Side-chain changes in a minibinder against a bacterial ferredoxin

This site on a ferredoxin from Alphaproteobacteria presents a mostly helical surface on which nonpolar side chains lie beside charged ones and exposed backbone. A binder has to cover it without stranding polar groups away from water. The binder here is a helical protein of 89 residues. All structures and shifts in binding are computed predictions, unconfirmed by measurement.

Target sequence: MQHISPDMKSCIEACLACYSECLSTATGHCLQLGGKHVEPAHFKLMMACVEICRTSAHFMLIGTEHHKHTCRECAEICRQCAADCERIGDMESCVEACRRCAESCEQMAA

Starting binder sequence: DEDDEEALERALRKAARNAAALQRYFREKYAEDPDGELSDEDLADLEWYLDVLFRVIIDENREHLADEGAQARVRSVFDRAREAVLALN

Modelled complex:
Amino acid sequence: MQHISPDMKSCIEACLACYSECLSTATGHCLQLGGKHVEPAHFKLMMACVEICRTSAHFMLIGTEHHKHTCRECAEICRQCAADCERIGDMESCVEACRRCAESCEQMAA
Amino acid sequence: DEDDEEALERALRKAARNAAALQRYFREKYAEDPDGELSDEDLADLEWYLDVLFRVIIDENREHLADEGAQARVRSVFDRAREAVLALN
Repeated sequence: MQHISPDMKSCIEACLACYSECLSTATGHCLQLGGKHVEPAHFKLMMACVEICRTSAHFMLIGTEHHKHTCRECAEICRQCAADCERIGDMESCVEACRRCAESCEQMAA
Repeated sequence: DEDDEEALERALRKAARNAAALQRYFREKYAEDPDGELSDEDLADLEWYLDVLFRVIIDENREHLADEGAQARVRSVFDRAREAVLALN
């Protein structure tokens, strides 16, 4: 059975929270609002964030050492997603989840 | 079973909401164009949205929507939205 450090467990939780927040925000809130919330560049970035967060959490859970690579990319994408969501507005929960995840993933990738 | 039927009903409702939102978005883009035309990029974006939103719905309900017939019903909601958007041009 794999042993998961407290720091890794915290990173997994941050990734899963960000995944859930971004997915629900994009496919519900953003689609409902329309306009700039549905612009392809924004929507694709949110969906990229969803995928990298879910993948990073999965790699950490199954114990592959490849998690450092996905976490590095996850931190980058989450920072961009947080900035984009903040610029567009009305997505404060998503911004906060992305920032927390980016910070945790950057530490995990180090 | 009854859980599968409930999951399909929820999936169809979400598909209908998402499809309606996409139709609104592309109808607005069509109206903004002085020539009344969706570009090749707009049509590529449409296909991307349809595929991504379909996959999200199936993934969210994967324990109950493994049946090919159920998935086809969800896909048909997006297919009808595609046809409606393409008809603008």

Each variant is made from, and compared with, the baseline: the best design up to that point, initially the starting binder.

The first variant has tyrosine in place of Leu53, a residue of the binder's second helix that rests against target Thr27, Leu31 and Phe43. Predicted binding drops sharply. No reliable bound arrangement emerges, perhaps because the larger, hydroxyl-bearing ring does not fit the space that leucine fills.

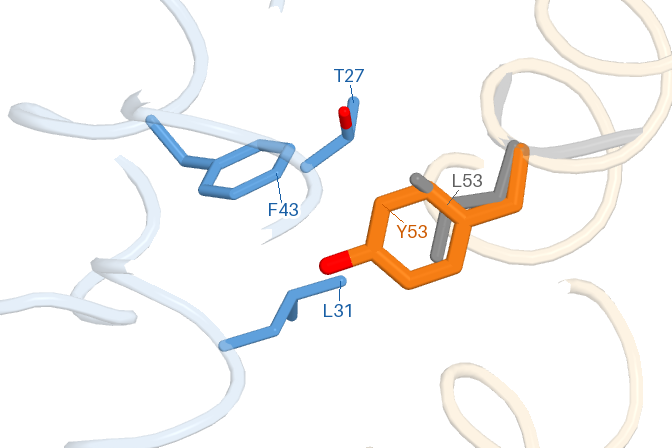
Tyrosine (orange) in place of Leu53 (gray), overlaid on the baseline pose, with target Thr27, Leu31 and Phe43 in blue. Throughout, dashed lines are the polar contacts of just the one model drawn; some don't hold up in repeat predictions, and the text doesn't count them.

In the first helix, tyrosine goes in place of Lys14, which only grazes target Thr27. Modelled binding is severely impaired. The binder can no longer be placed with confidence, a result that so marginal a contact does not explain.

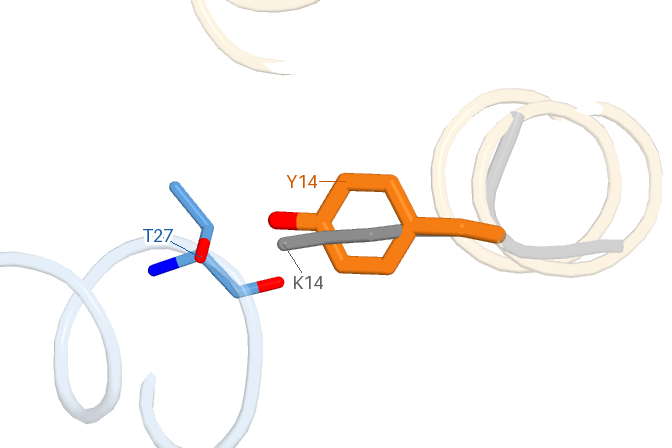
Tyrosine in place of Lys14, overlaid on the baseline pose, with target Thr27.

The binder is altered by tyrosine in place of Trp48, which lies in the second helix against target Phe43, Lys44 and Met47. Its predicted grip tightens, and this variant becomes the baseline. Tyr48 keeps the same partners, while binder Val52 takes over from Leu53 against target Phe43. Binder Val56 leaves target Leu23, and binder Asp59 loses its salt bridge to target Arg54. The smaller ring may let the helix settle in a way that outweighs these losses.

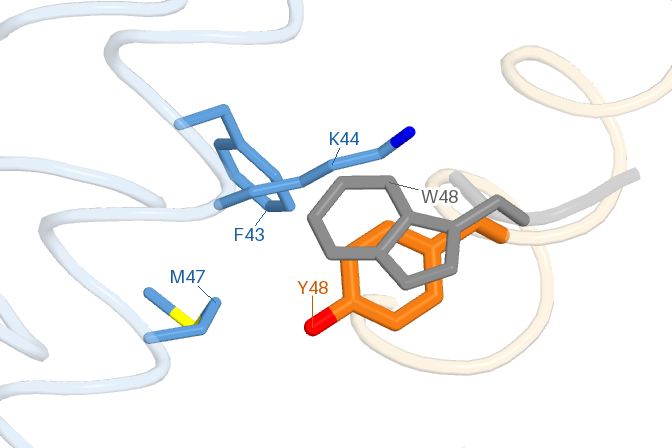
Tyrosine in place of Trp48, with target Phe43, Lys44 and Met47.

Arg24, in the binder's first helix, hydrogen-bonds to the backbone of target Gln32. Bearing lysine in its place, the binder is predicted to bind less strongly. Lysine keeps the positive charge but finds no lasting contact, which suggests that arginine's reach and hydrogen-bonding guanidinium group matter.

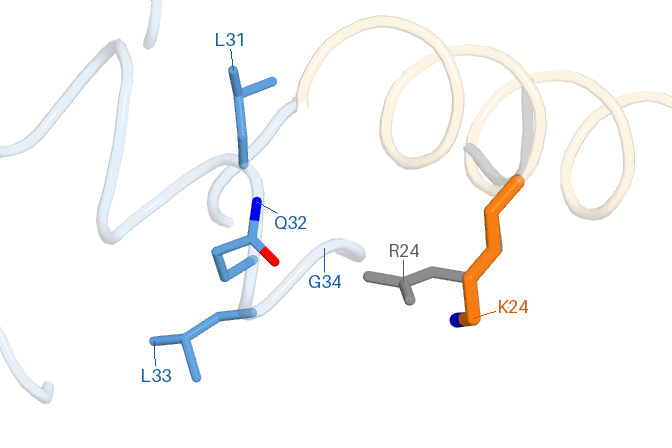
Lysine in place of Arg24, with target Leu31, Gln32, Leu33 and Gly34.

The next change is histidine in place of Tyr48, whose ring meets target Phe43, Lys44 and Met47. The computed hold is looser. Histidine retains those partners, and binder Tyr49, Val52 and Val56 gain contact with target Leu31, Met47 and Leu23, respectively. The smaller, more polar ring probably covers this largely nonpolar patch less well, despite the added contacts.

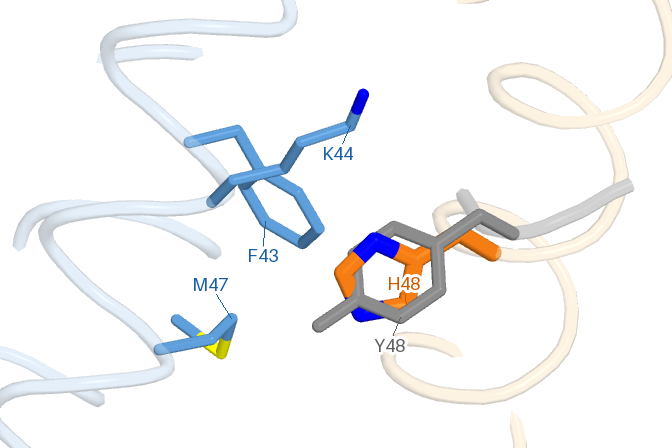
Histidine in place of Tyr48, with target Phe43, Lys44 and Met47.

Glycine in place of Arg24, the residue bonded to the backbone of target Gln32, yields a binder expected to grip less firmly. The hydrogen bond disappears, and new contacts from binder Tyr25 to target Glu39 and Pro40 apparently do not compensate. Glycine may also destabilize the helix.

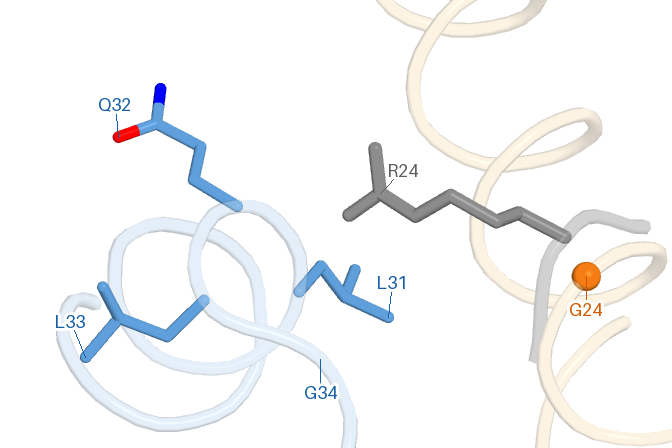
Glycine in place of Arg24, with target Leu31 through Gly34.

Given lysine in place of Arg17, a first-helix residue that brushes target Gln32, predicted binding stays about level. Lysine lies more fully against Gln32, but either long, positive side chain seems to serve at this edge.

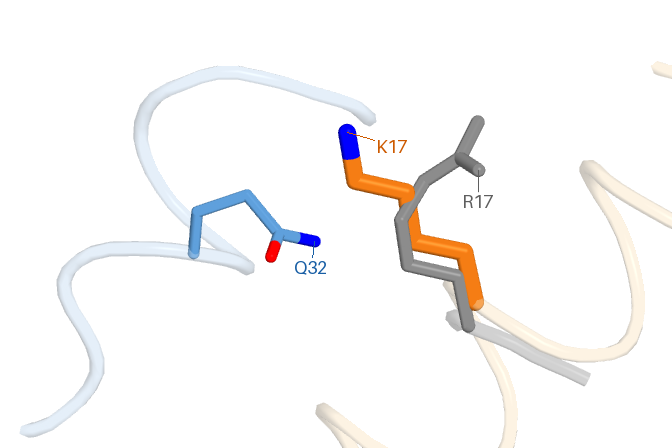
Lysine in place of Arg17, with target Gln32.

Another variant has aspartate in place of Arg24, the hydrogen-bond donor to the backbone of target Gln32. Modelled binding is impaired. Aspartate makes no persistent contact, although binder Tyr25 picks up target Glu39 and Pro40. A short carboxylate presumably can neither reach the backbone carbonyl nor donate to it.

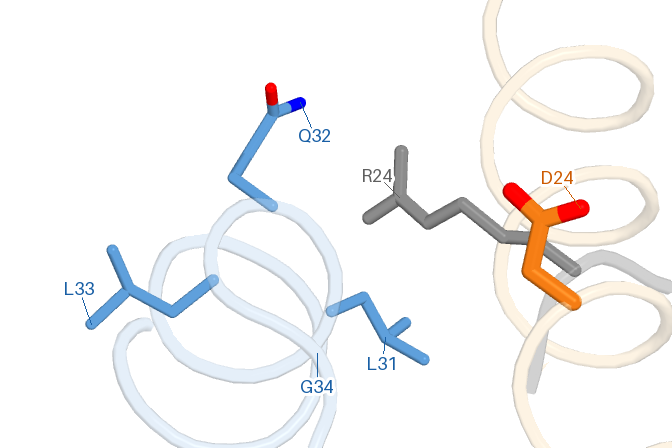
Aspartate in place of Arg24, with target Leu31 through Gly34.

The binder next receives isoleucine in place of Tyr48, which covers target Phe43, Lys44 and Met47. Its predicted grip loosens. Isoleucine only skims Phe43 and Lys44 and misses Met47, so nonpolar character seems insufficient without the reach and flat face of a ring.

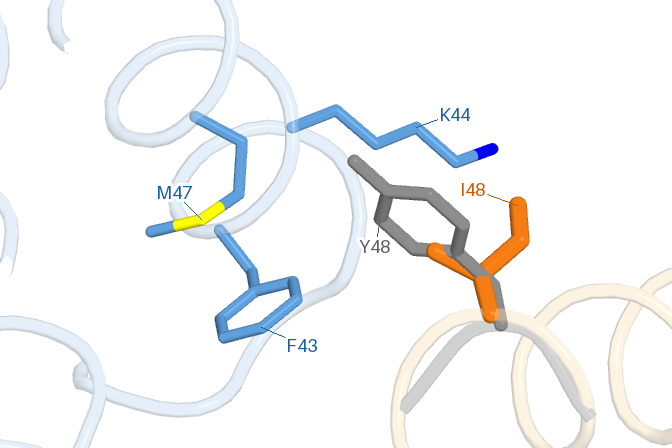
Isoleucine in place of Tyr48, with target Phe43, Lys44 and Met47.

Bearing arginine in place of Glu83, a third-helix residue with no lasting target contact, the binder has about the same computed affinity. Arginine also stays clear of the target, which probably explains why the charge reversal is tolerated.

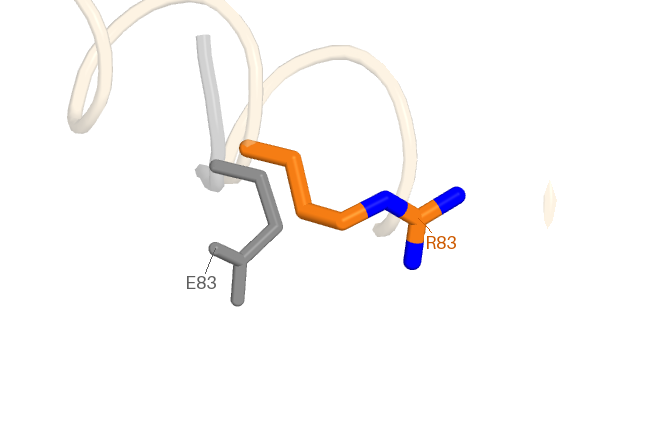
Arginine in place of Glu83, with no target residue near enough to draw.

In the first helix, glutamine goes in place of Tyr25, which leans on target Val38. The predicted hold is far looser. No dependable complex is obtained, suggesting that the ring supplies a broad packing surface that a flexible, polar amide cannot replace.

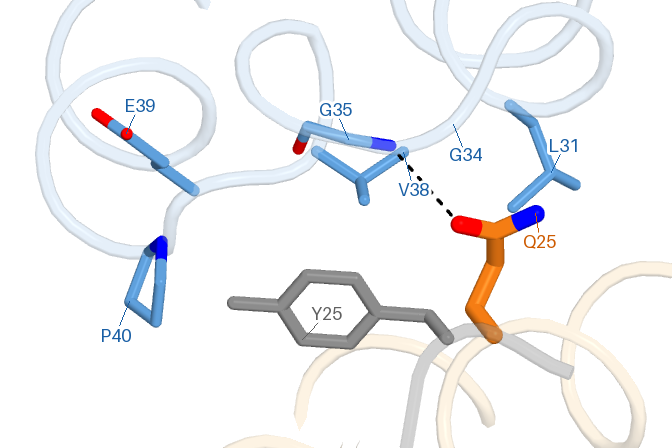
Glutamine in place of Tyr25, with target Leu31, Gly34, Gly35, Val38, Glu39 and Pro40.

Glutamine in place of Arg24, which reaches the backbone of target Gln32, yields a binder predicted to grip less firmly. Binder Tyr25 gains target Pro40, but glutamine itself holds no contact. Although it can donate hydrogen bonds, it likely lacks arginine's reach, as do lysine, glycine and aspartate.

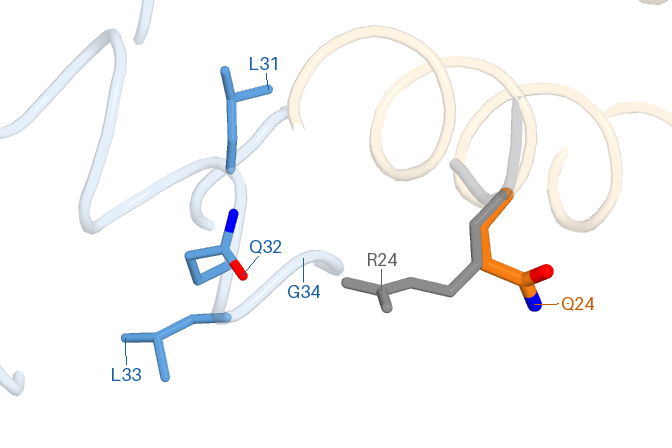
Glutamine in place of Arg24, with target Leu31 through Gly34.

Tyr49, in the binder's second helix, contacts target Val38 and Phe43 and hydrogen-bonds to the Val38 backbone. With methionine in its place, predicted binding rises, and this variant, which retains Tyr48, becomes the baseline. Methionine gives up the hydrogen bond but fits against target Val38, Pro40 and Phe43, while binder Tyr25 extends onto target Glu39 and Pro40. A flexible, nonpolar chain may follow this surface more closely than a rigid ring.

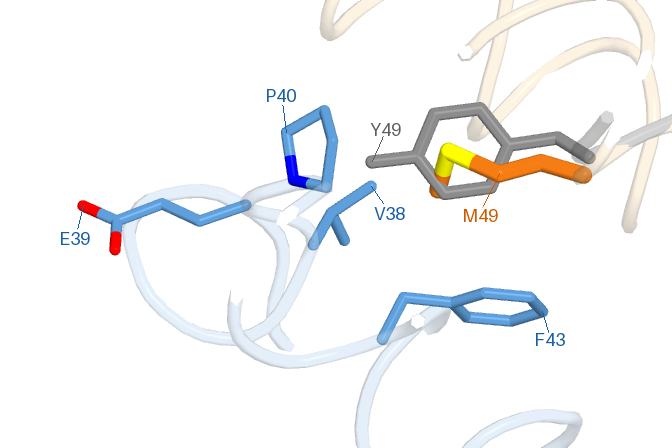
Methionine in place of Tyr49, with target Val38, Glu39, Pro40 and Phe43.

The next variant has isoleucine in place of Asn18, a first-helix residue set against target Leu31. Computed binding is greatly impaired. Isoleucine still meets Leu31, but binder Ala21 loses that residue and binder Met49 loses target Val38, while binder Leu53 and Val56 gain target Phe43 and Thr27, respectively. The branched side chain may tilt the binder into a poorer fit.

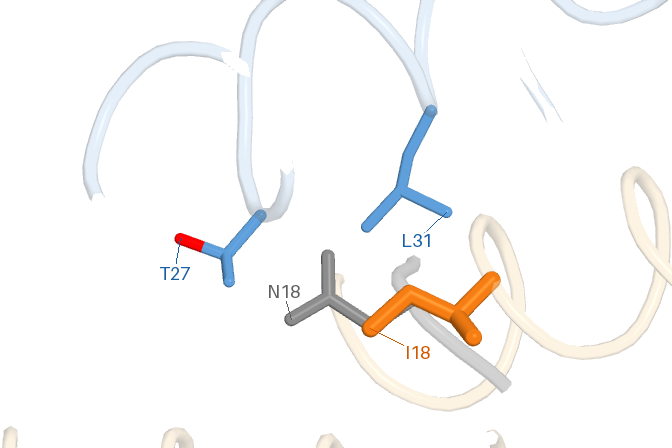
Isoleucine in place of Asn18, with target Thr27 and Leu31.

The binder is altered by tyrosine in place of its own Leu43, a second-helix residue that does not engage the target. Its modelled grip stays much as it was. Tyrosine finds no partner either, consistent with a position outside the interface.

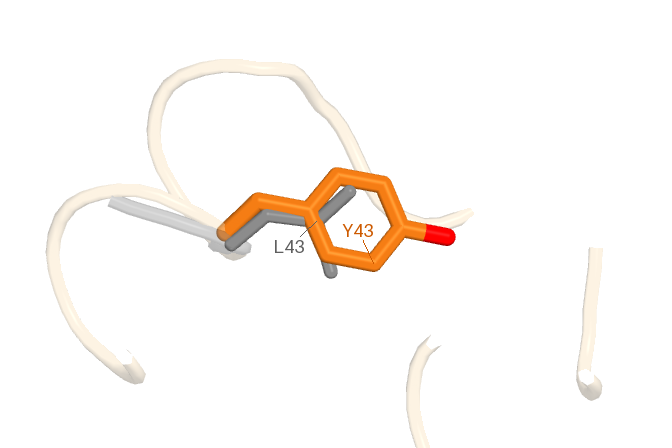
Tyrosine in place of binder Leu43, with no target residue near enough to draw.

Bearing threonine in place of Val52, which touches target Phe43 from the second helix, the binder is expected to bind about as strongly. Threonine contacts target Phe43 and Met47, and binder Leu53 regains Phe43. Its valine-like shape probably preserves the fit, with the polar hydroxyl perhaps offsetting the extra packing. The baseline keeps valine.

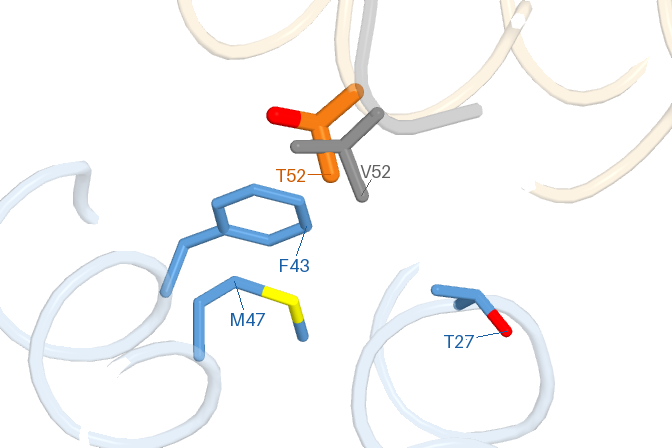
Threonine in place of Val52, with target Thr27, Phe43 and Met47.

In the third helix, the change is alanine in place of Ser76, which has no stable contact with the target. The predicted hold is neither appreciably tighter nor looser. Alanine likewise makes no contact, and its greater preference for helices appears to add little.

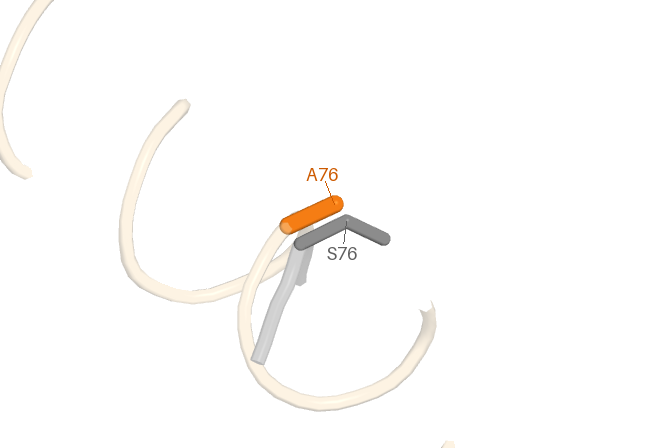
Alanine in place of Ser76, with no target residue near enough to draw.

Leucine in place of Phe26, a first-helix residue in glancing contact with target Pro40, yields a binder that is modelled to grip less firmly. Leucine loses that contact, and binder Met49 parts from target Val38. The phenyl ring may therefore act indirectly, by bracing interface side chains.

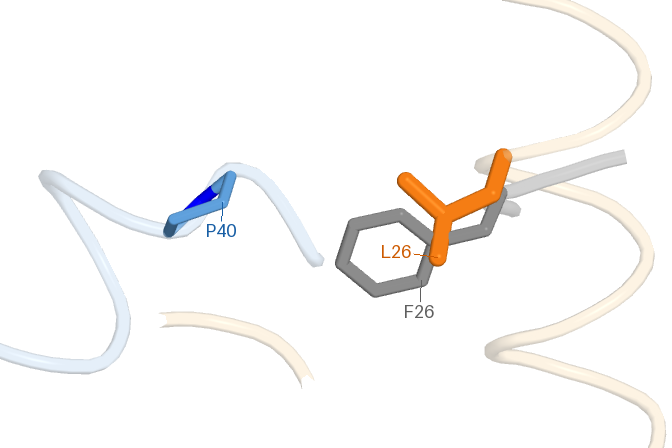
Leucine in place of Phe26, with target Pro40.

Given phenylalanine in place of binder Leu43, which has no regular partner on the target, predicted binding stays roughly level. Like tyrosine, this ring remains out of contact, so the position seems to tolerate added bulk.

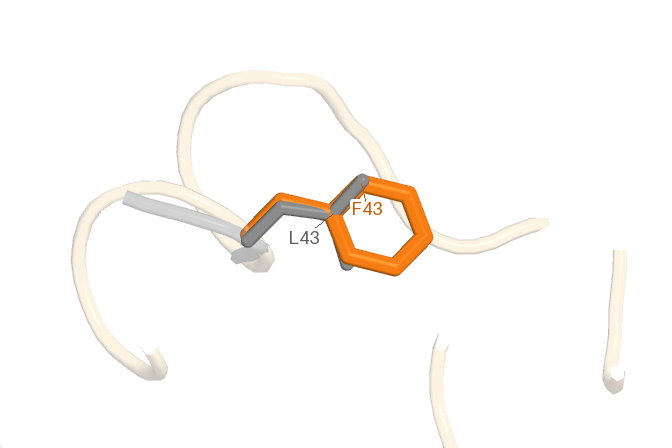
Phenylalanine in place of binder Leu43, with no target residue near enough to draw.

The best design overall has tyrosine in place of Trp48 and methionine in place of Tyr49. It is predicted to bind far better than the starting binder, and its interface is modelled with confidence.

Final binder sequence: DEDDEEALERALRKAARNAAALQRYFREKYAEDPDGELSDEDLADLEYMLDVLFRVIIDENREHLADEGAQARVRSVFDRAREAVLALN

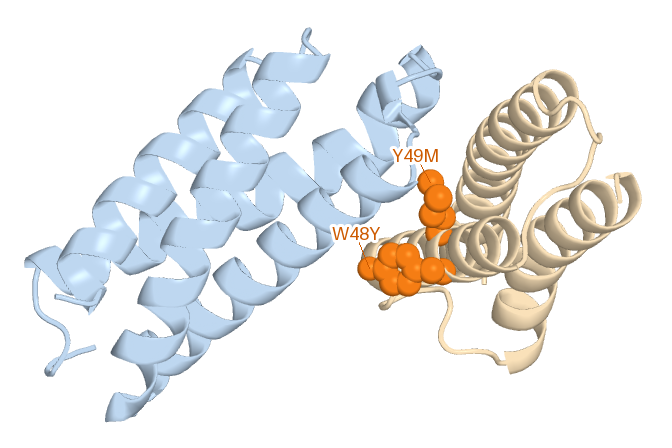
The final complex, with the target in pale blue, the binder in pale orange, and the changed side chains Tyr48 and Met49 as orange spheres.

The predictions favor a binder that covers the target's nonpolar surface with closely fitting side chains from two helices. In the binder's second helix, position 48 does best with tyrosine against target Phe43, Lys44 and Met47, ahead of tryptophan, histidine and isoleucine. Position 49 prefers flexible methionine over target Val38, Pro40 and Phe43, even at the cost of a hydrogen bond. Position 53 favors leucine over bulkier tyrosine beside target Thr27 and Leu31, and position 52 accepts small, branched valine or threonine. Binder Asp45 forms a salt bridge with target Lys44, though no variant tests its value.

In the binder's first helix, the predictions favor aromatic rings at positions 25 and 26, arginine at 24 to reach the backbone of target Gln32, and compact Asn18 alongside the untested Ala21 against target Leu31. They argue against shortening binder Arg24, and strongly against glutamine at 25, isoleucine at 18 or tyrosine at 14. The changes tried at binder positions 17, 43, 76 and 83 make little difference. Added contacts or hydrophobicity alone do not ensure better predicted binding, which appears to depend on matching each side chain's shape to its patch of the target.